# A nanobody against an acetolactate synthase regulatory subunit

The starting nanobody lay across the β-strands of its target, the acetolactate synthase 2 regulatory subunit from Ectothiorhodospira, using both its CDR loops and its framework. All structures and outcomes described here were computed, and none was measured in an experiment.

Target sequence: MNPQFQLLARPADGSLERILRTVRSRGFEVRDMHVRLDDDGHRYHVRLKVAGSRDPAMLARQLEKLCDVEHLAALHTAGAADEPANAPRMAAG

Starting nanobody: EVKLVESGGGLVQPGGSLRLSCAASGGTSDVLSSGWYRQTPGKQRDLVADIYKDGATDYGDSVKGRFTISRDNTKNTVYLQMNSLKPEDTAVYYCARLSLTERGGRTVLYEYWGQGTQVTVSS

A model of the two together, with the target as the first chain:
Amino acid sequence: MNPQFQLLARPADGSLERILRTVRSRGFEVRDMHVRLDDDGHRYHVRLKVAGSRDPAMLARQLEKLCDVEHLAALHTAGAADEPANAPRMAAG
Amino acid sequence: EVKLVESGGGLVQPGGSLRLSCAASGGTSDVLSSGWYRQTPGKQRDLVADIYKDGATDYGDSVKGRFTISRDNTKNTVYLQMNSLKPEDTAVYYCARLSLTERGGRTVLYEYWGQGTQVTVSS
């Protein structure tokens, strides 16, 4: 399984490097990364796909702790019909 | 709050075309992007196309040049024009919308999904 995340991050010097360092230091490998600077918000819009055997929720919590990361959403791969299909994806403020 | 309804899927021959539609109804969230993903059995959903609030677009490598995402803000609808279809494009296609929304006095990033529409490319 390759967990996927979307992040909104400040384009501070080193912000992307800190995101990548966190991914690697928590035992995940980056499989795909797409970065776009958002003109309206002056923020990076990051799509991130990673691979690893550890719990992706732990990675999400560590990414949310980065001062550069304003919001994070984890992509659900499938919801059972009786799970809340629109369960909120929590982001750090 | 937001409901997304896909339409336009179906069976088509290789080299053919389809146009998918995704009509949104419900709440008025701060929409950051709208897009399309696709999924084959046993695999994760992959990005097909995305259109951002400012109109910029991104495409998956395998569809670039063949697919075009567009939107009509007056109809709150996003479209995917799929040309030169190949058997490997066969998948369930999902509409997605990424929004910032307020919950309990906090701003959260939330992603809405449609139920999906089947596209089958076969002779």
């Amino acid at each position: 399984m390759n967990p996927q995340f979307q992040l909104l991050a400040r384009p501070a010097d080193g912000s992307l490097e800190r995101i990548l360092r966190t991914v690697r230091s928590r035992g995940f490998e980056v499989r795909d990364m797409h970065v776009r600077l958002d003109d309206d918000g002056h923020r990076y819009h990051v799509r991130l796909k990673v691979a690893g055997s550890r719990d992706p929720a732990m990675l999400a919590r560590q990414l949310e702790k980065l001062c550069d990361v304003e919001h994070l959403a984890a992509l659900h791969t499938a919801g059972a019909a009786d799970e809340p299909a629109n369960a909120p994806r929590m982001a750090a403020g | 709050e937001v409901k997304l309804v896909e339409s336009g899927g179906g069976l088509v021959q290789p080299g053919g075309s389809l146009r998918l539609s995704c009509a949104a109804s419900g709440g008025t969230s701060d929409v950051l992007s709208s897009g399309w993903y696709r999924q084959t059995p046993g695999k994760q959903r992959d990005l097909v196309a995305d259109i951002y609030k400012d109109g910029a677009t991104d495409y998956g490598d395998s569809v670039k040049g063949r697919f075009t995402i567009s939107r009509d803000n007056t109809k709150n609808t996003v479209y995917l024009q799929m040309n030169s279809l190949k058997p490997e494009d066969t998948a369930v296609y999902y509409c997605a919308r990424l929004s910032l929304t307020e919950r309990g006095g906090r701003t959260v990033l939330y992603e809405y999904w449609g139920q999906g529409t089947q596209v089958t490319v076969s002779s």

Numbering is sequential along each chain. The nanobody's CDR3 gathered leucines around target Gln6, Leu8 and His71, while CDR2 formed salt bridges with target Arg36 and Arg47. The framework reached the target's N-terminus, Lys49 and Leu75.

## The three CDRs on the target's strands

The first candidate, T107I in CDR3, was a far poorer predicted binder than the start. Thr107 had rested against target His71, and with isoleucine the nanobody could not be placed reliably. Both side chains are β-branched, so threonine's hydroxyl or smaller size may have mattered.

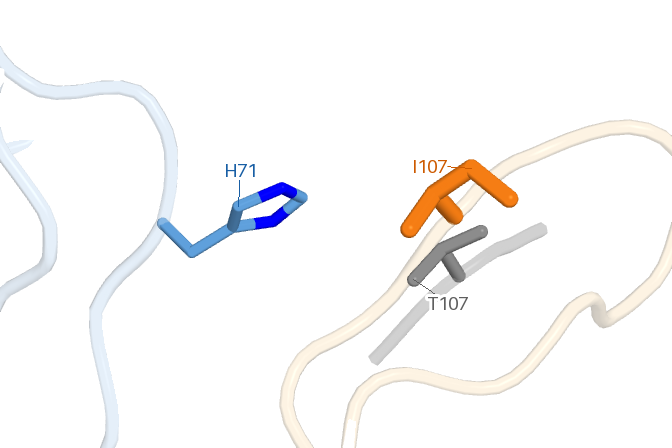
T107I beside target His71, with the old side chain gray, the new one orange and the target blue. The close-ups each come from a single predicted structure, whose polar contacts are dashed; the text follows the consensus of the predictions, so the two can differ.

Y52N, in CDR2, was predicted to diminish binding. Tyr52 had lain against target Arg36 and His45, whereas the asparagine variant had no dependable pose. A short amide probably could not replace the broad surface that a ring offers arginine and histidine.

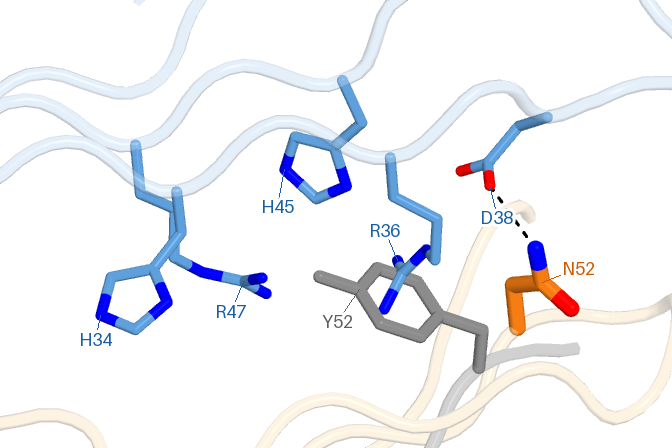
Y52N with target His34, Arg36, His45 and Arg47.

With L32V in CDR1, predicted affinity was higher, and this became the best design so far. Valine touched target Leu8 just as leucine had. The shorter side chain may have fitted more comfortably, but the contacts alone did not explain the gain.

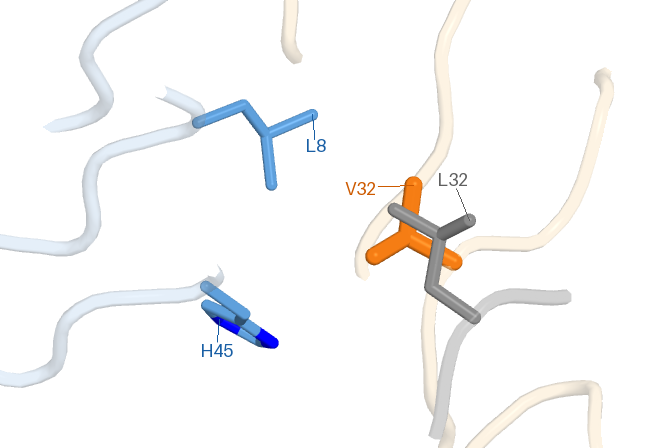
L32V with target Leu8 and His45.

## The nonpolar face of CDR3

L109N, made on the L32V design, was computed to be strongly unfavorable. Leu109 had nestled among target Leu8, His71, Leu72 and Ala73, and no convincing complex emerged with asparagine. Burying an amide there would probably cost hydrogen bonds to water with little in return.

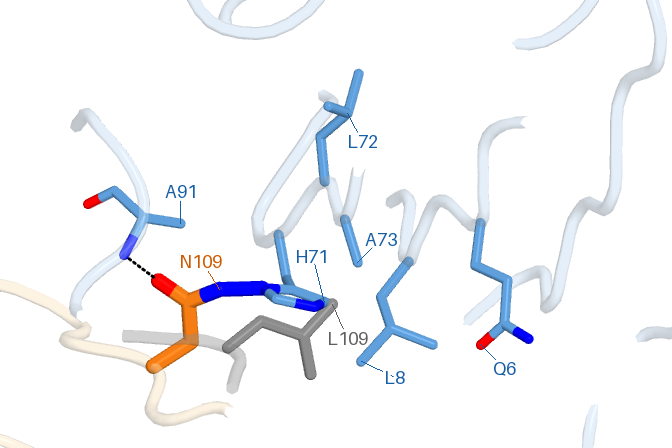
L109N with target Leu8, His71, Leu72 and Ala73.

L109Y was predicted to diminish binding sharply. In place of leucine's fit against the same patch, tyrosine left the binding geometry uncertain. Its long, rigid side chain may have been too bulky for the space.

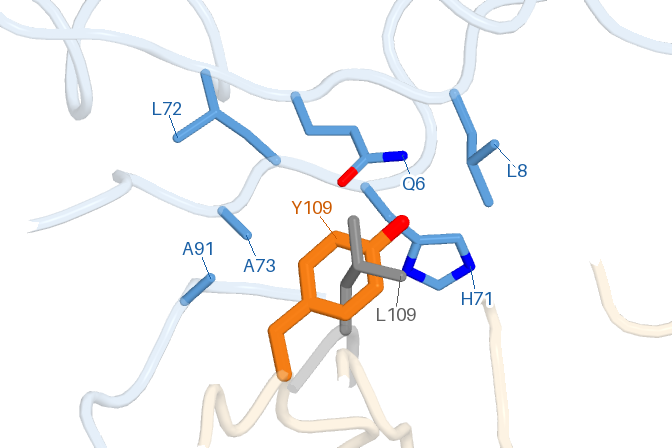
L109Y with target Leu8, His71, Leu72 and Ala73.

Y110P gave a poorer predicted binder. In the best design so far, Tyr110 only grazed target Pro88. Proline made no lasting contact, the nanobody shifted, and its Asp58 lost contact with target His34. Proline's constrained backbone may have altered the loop enough to affect distant parts of the interface.

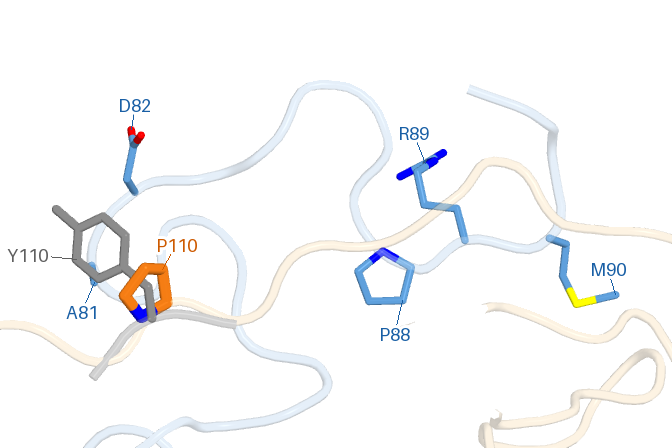
Y110P with target Pro88, Arg89 and Met90.

Predicted affinity was much lower with L100I. Leu100 had leaned on target Leu8 and His71, but its isomer yielded no trustworthy pose. Since size and hydrophobicity hardly changed, the likely problem was moving the branch closer to the backbone.

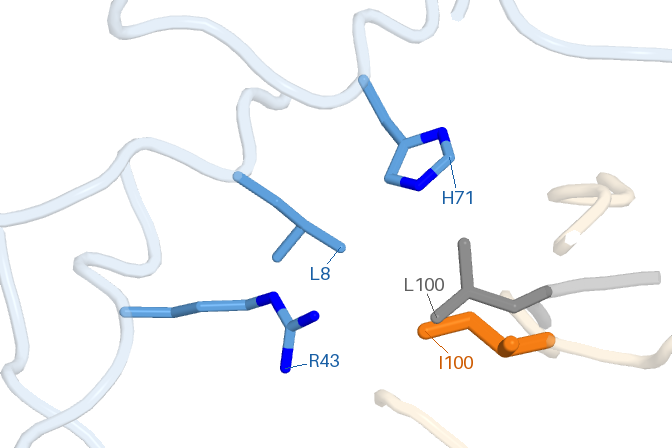
L100I with target Leu8, Arg43 and His71.

The L98N candidate was a much poorer predicted binder. Leu98 had covered target Gln6, and the asparagine variant could not be docked with confidence. Although two amides can hydrogen-bond, this position seemed to depend on leucine's reach and nonpolar surface.

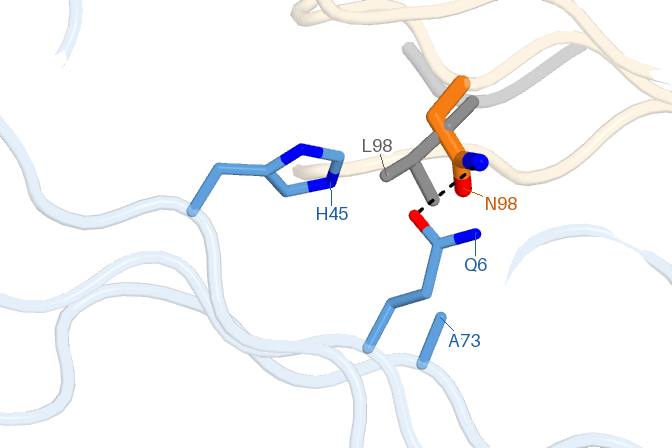
L98N with target Gln6, His45 and Ala73.

L109V was computed to be unfavorable, though less so than asparagine or tyrosine. Leucine's contacts with target Leu8 and His71 through Ala73 again gave way to an uncertain pose. Valine is nonpolar but shorter, so the three substitutions together suggested a need for both hydrophobicity and leucine's shape.

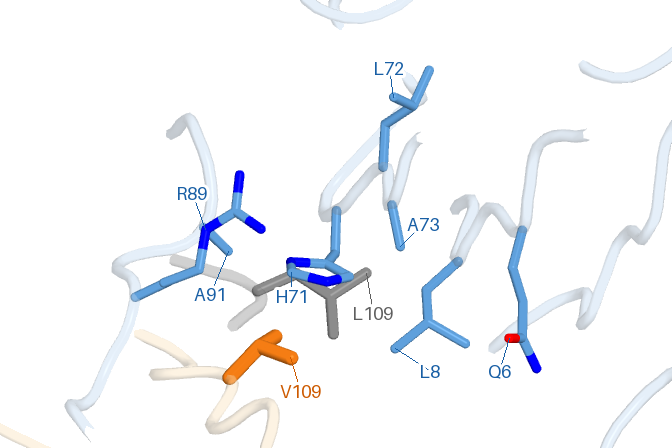
L109V with target Leu8, His71, Leu72 and Ala73.

## CDR2 and the CDR3 residues near the target's tail

Combining D50E, Y52Q and L100I lowered predicted affinity greatly. Asp50 had paired with target Arg47, Tyr52 had met target Arg36 and His45, and Leu100 had touched target Leu8 and His71. The variant had no reliable placement. Because L100I was very costly alone, this said little about either CDR2 substitution.

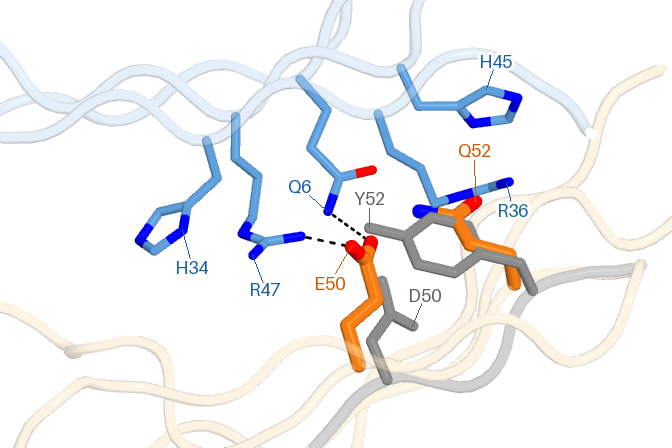
Y52Q and D50E with target His34, Arg36, His45 and Arg47.

V108Y left predicted affinity about the same and was not kept. Val108 had only brushed target His71 and Gly93. Tyrosine settled against Met90 in the target's C-terminal tail, while nanobody Asp58 lost its contact with target His34, so gain and loss may have cancelled.

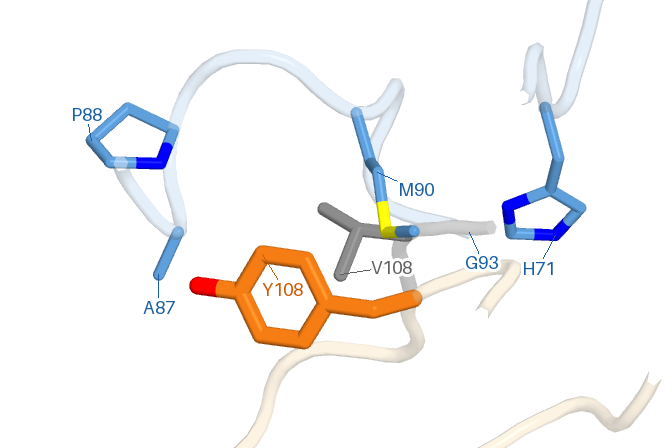
V108Y with target His71, Met90 and Gly93.

Together, L98D, Y110T and Y112G were predicted to diminish binding severely. Leu98 had sat against target Gln6, while the tyrosines skimmed target Pro88 and Asn86, respectively. No well-defined complex remained. A buried charge at position 98 would be consistent with the L98N result, though the three effects could not be separated.

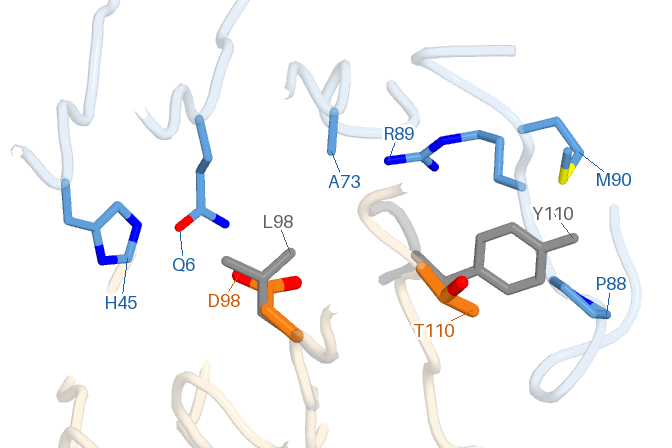
L98D and Y110T, laid onto the earlier design's pose, with target Gln6, His45 and Pro88.

On its own, Y112K made a poorer predicted binder. Tyrosine's glancing contact with target Asn86 disappeared, and lysine found no steady partner. So small a change in contacts did not readily explain the loss.

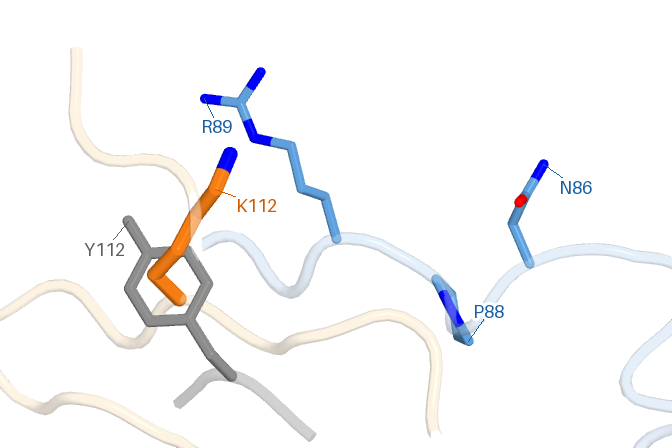
Y112K with target Asn86, Pro88 and Arg89.

## The flanks of CDR3 and the edge of CDR2

The candidate carrying L100Q, Y110W and E111Y was computed to be highly unfavorable. Leu100 had contacted target Leu8 and His71, Tyr110 had barely reached target Pro88, and Glu111 had hydrogen-bonded to target Gln6 while touching Leu75. The new pose was too uncertain to interpret. Losing Leu100 was a plausible cause, given L100I, but none of these substitutions was tested alone.

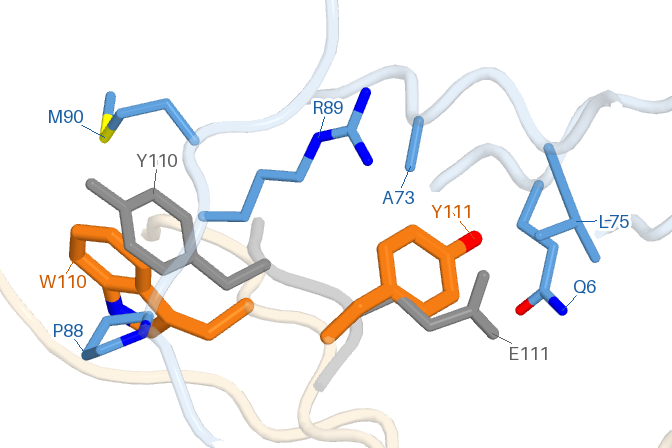
E111Y and Y110W with target Gln6, Leu75, Pro88 and Arg89.

E111F was predicted to boost binding and joined L32V in the best design so far. Phenylalanine gave up glutamate's hydrogen bond to target Gln6 and spread across Gln6, Ala73, Ala74 and Leu75. Covering this largely nonpolar surface apparently outweighed the loss of that bond and of the contact between nanobody Asp58 and target His34.

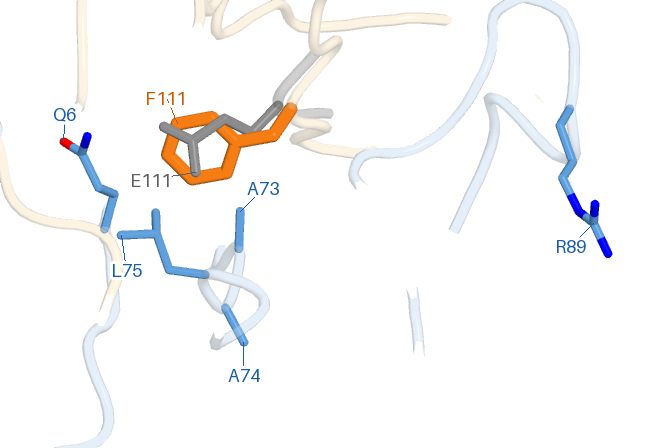
E111F with target Gln6, Ala73, Ala74 and Leu75.

Adding D58E, T101V and Y110E produced a better predicted binder, and all three were kept. Glu58 preserved the salt bridge that Asp58 by then made with target Arg47. Position 101 had no steady contact before or after, and Glu110 lost tyrosine's faint touch on target Arg89. The contacts did not account for the gain, and no single substitution could be credited.

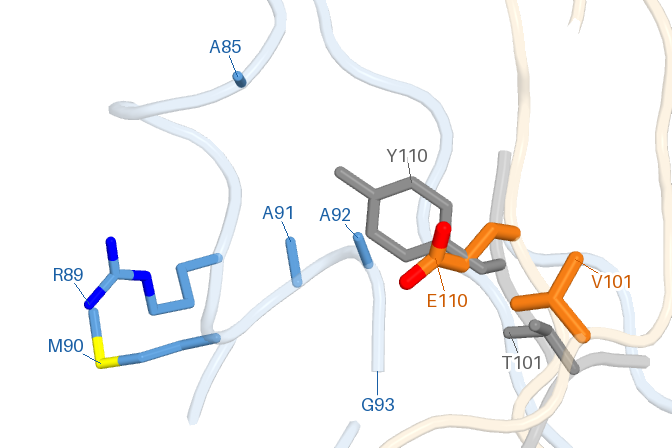
Y110E and T101V with target Ala85 and Arg89 through Gly93.

## The whole interface

The best design overall carried L32V, D58E, T101V, Y110E and E111F. It was a far better predicted binder than the start, with a confidently modelled interface.

Final nanobody: EVKLVESGGGLVQPGGSLRLSCAASGGTSDVVSSGWYRQTPGKQRDLVADIYKDGATEYGDSVKGRFTISRDNTKNTVYLQMNSLKPEDTAVYYCARLSLVERGGRTVLEFYWGQGTQVTVSS

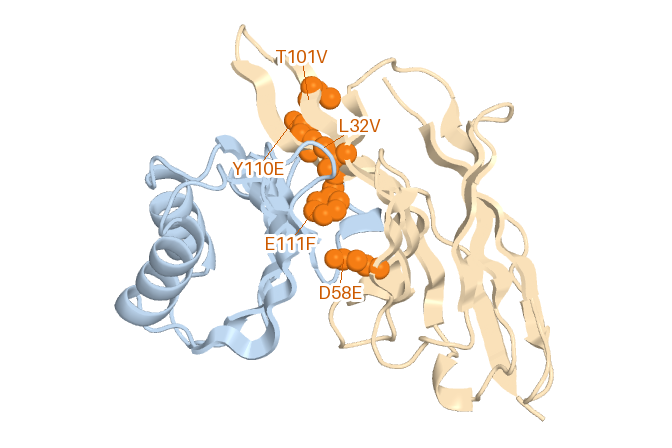
The final complex, with the target pale blue, the nanobody pale orange and side chains that differ from the start as orange spheres.

The predictions favored closely fitted nonpolar side chains over target Gln6, Leu8 and the strand from His71 to Leu75. On the nanobody, that meant leucine at 98, 100 and 109, valine at 32 and phenylalanine at 111, with a small polar threonine at 107 beside target His71.

Around target Arg36 and Arg47, the favored design placed aromatic Tyr52 among acidic residues at 50, 54 and 58, although the acids were never tested individually. Its framework residues Tyr37, Gln44 through Leu47 and Trp113 added contacts that were never varied. Contact with the target's tail appeared dispensable.

The predictions argued against polar or differently shaped replacements for the CDR3 leucines, and against isoleucine at 107, asparagine at 52, proline at 110 and lysine at 112. Near target Leu8 and His71, shape seemed to matter so much that even exchanging leucine for isoleucine carried a large predicted cost.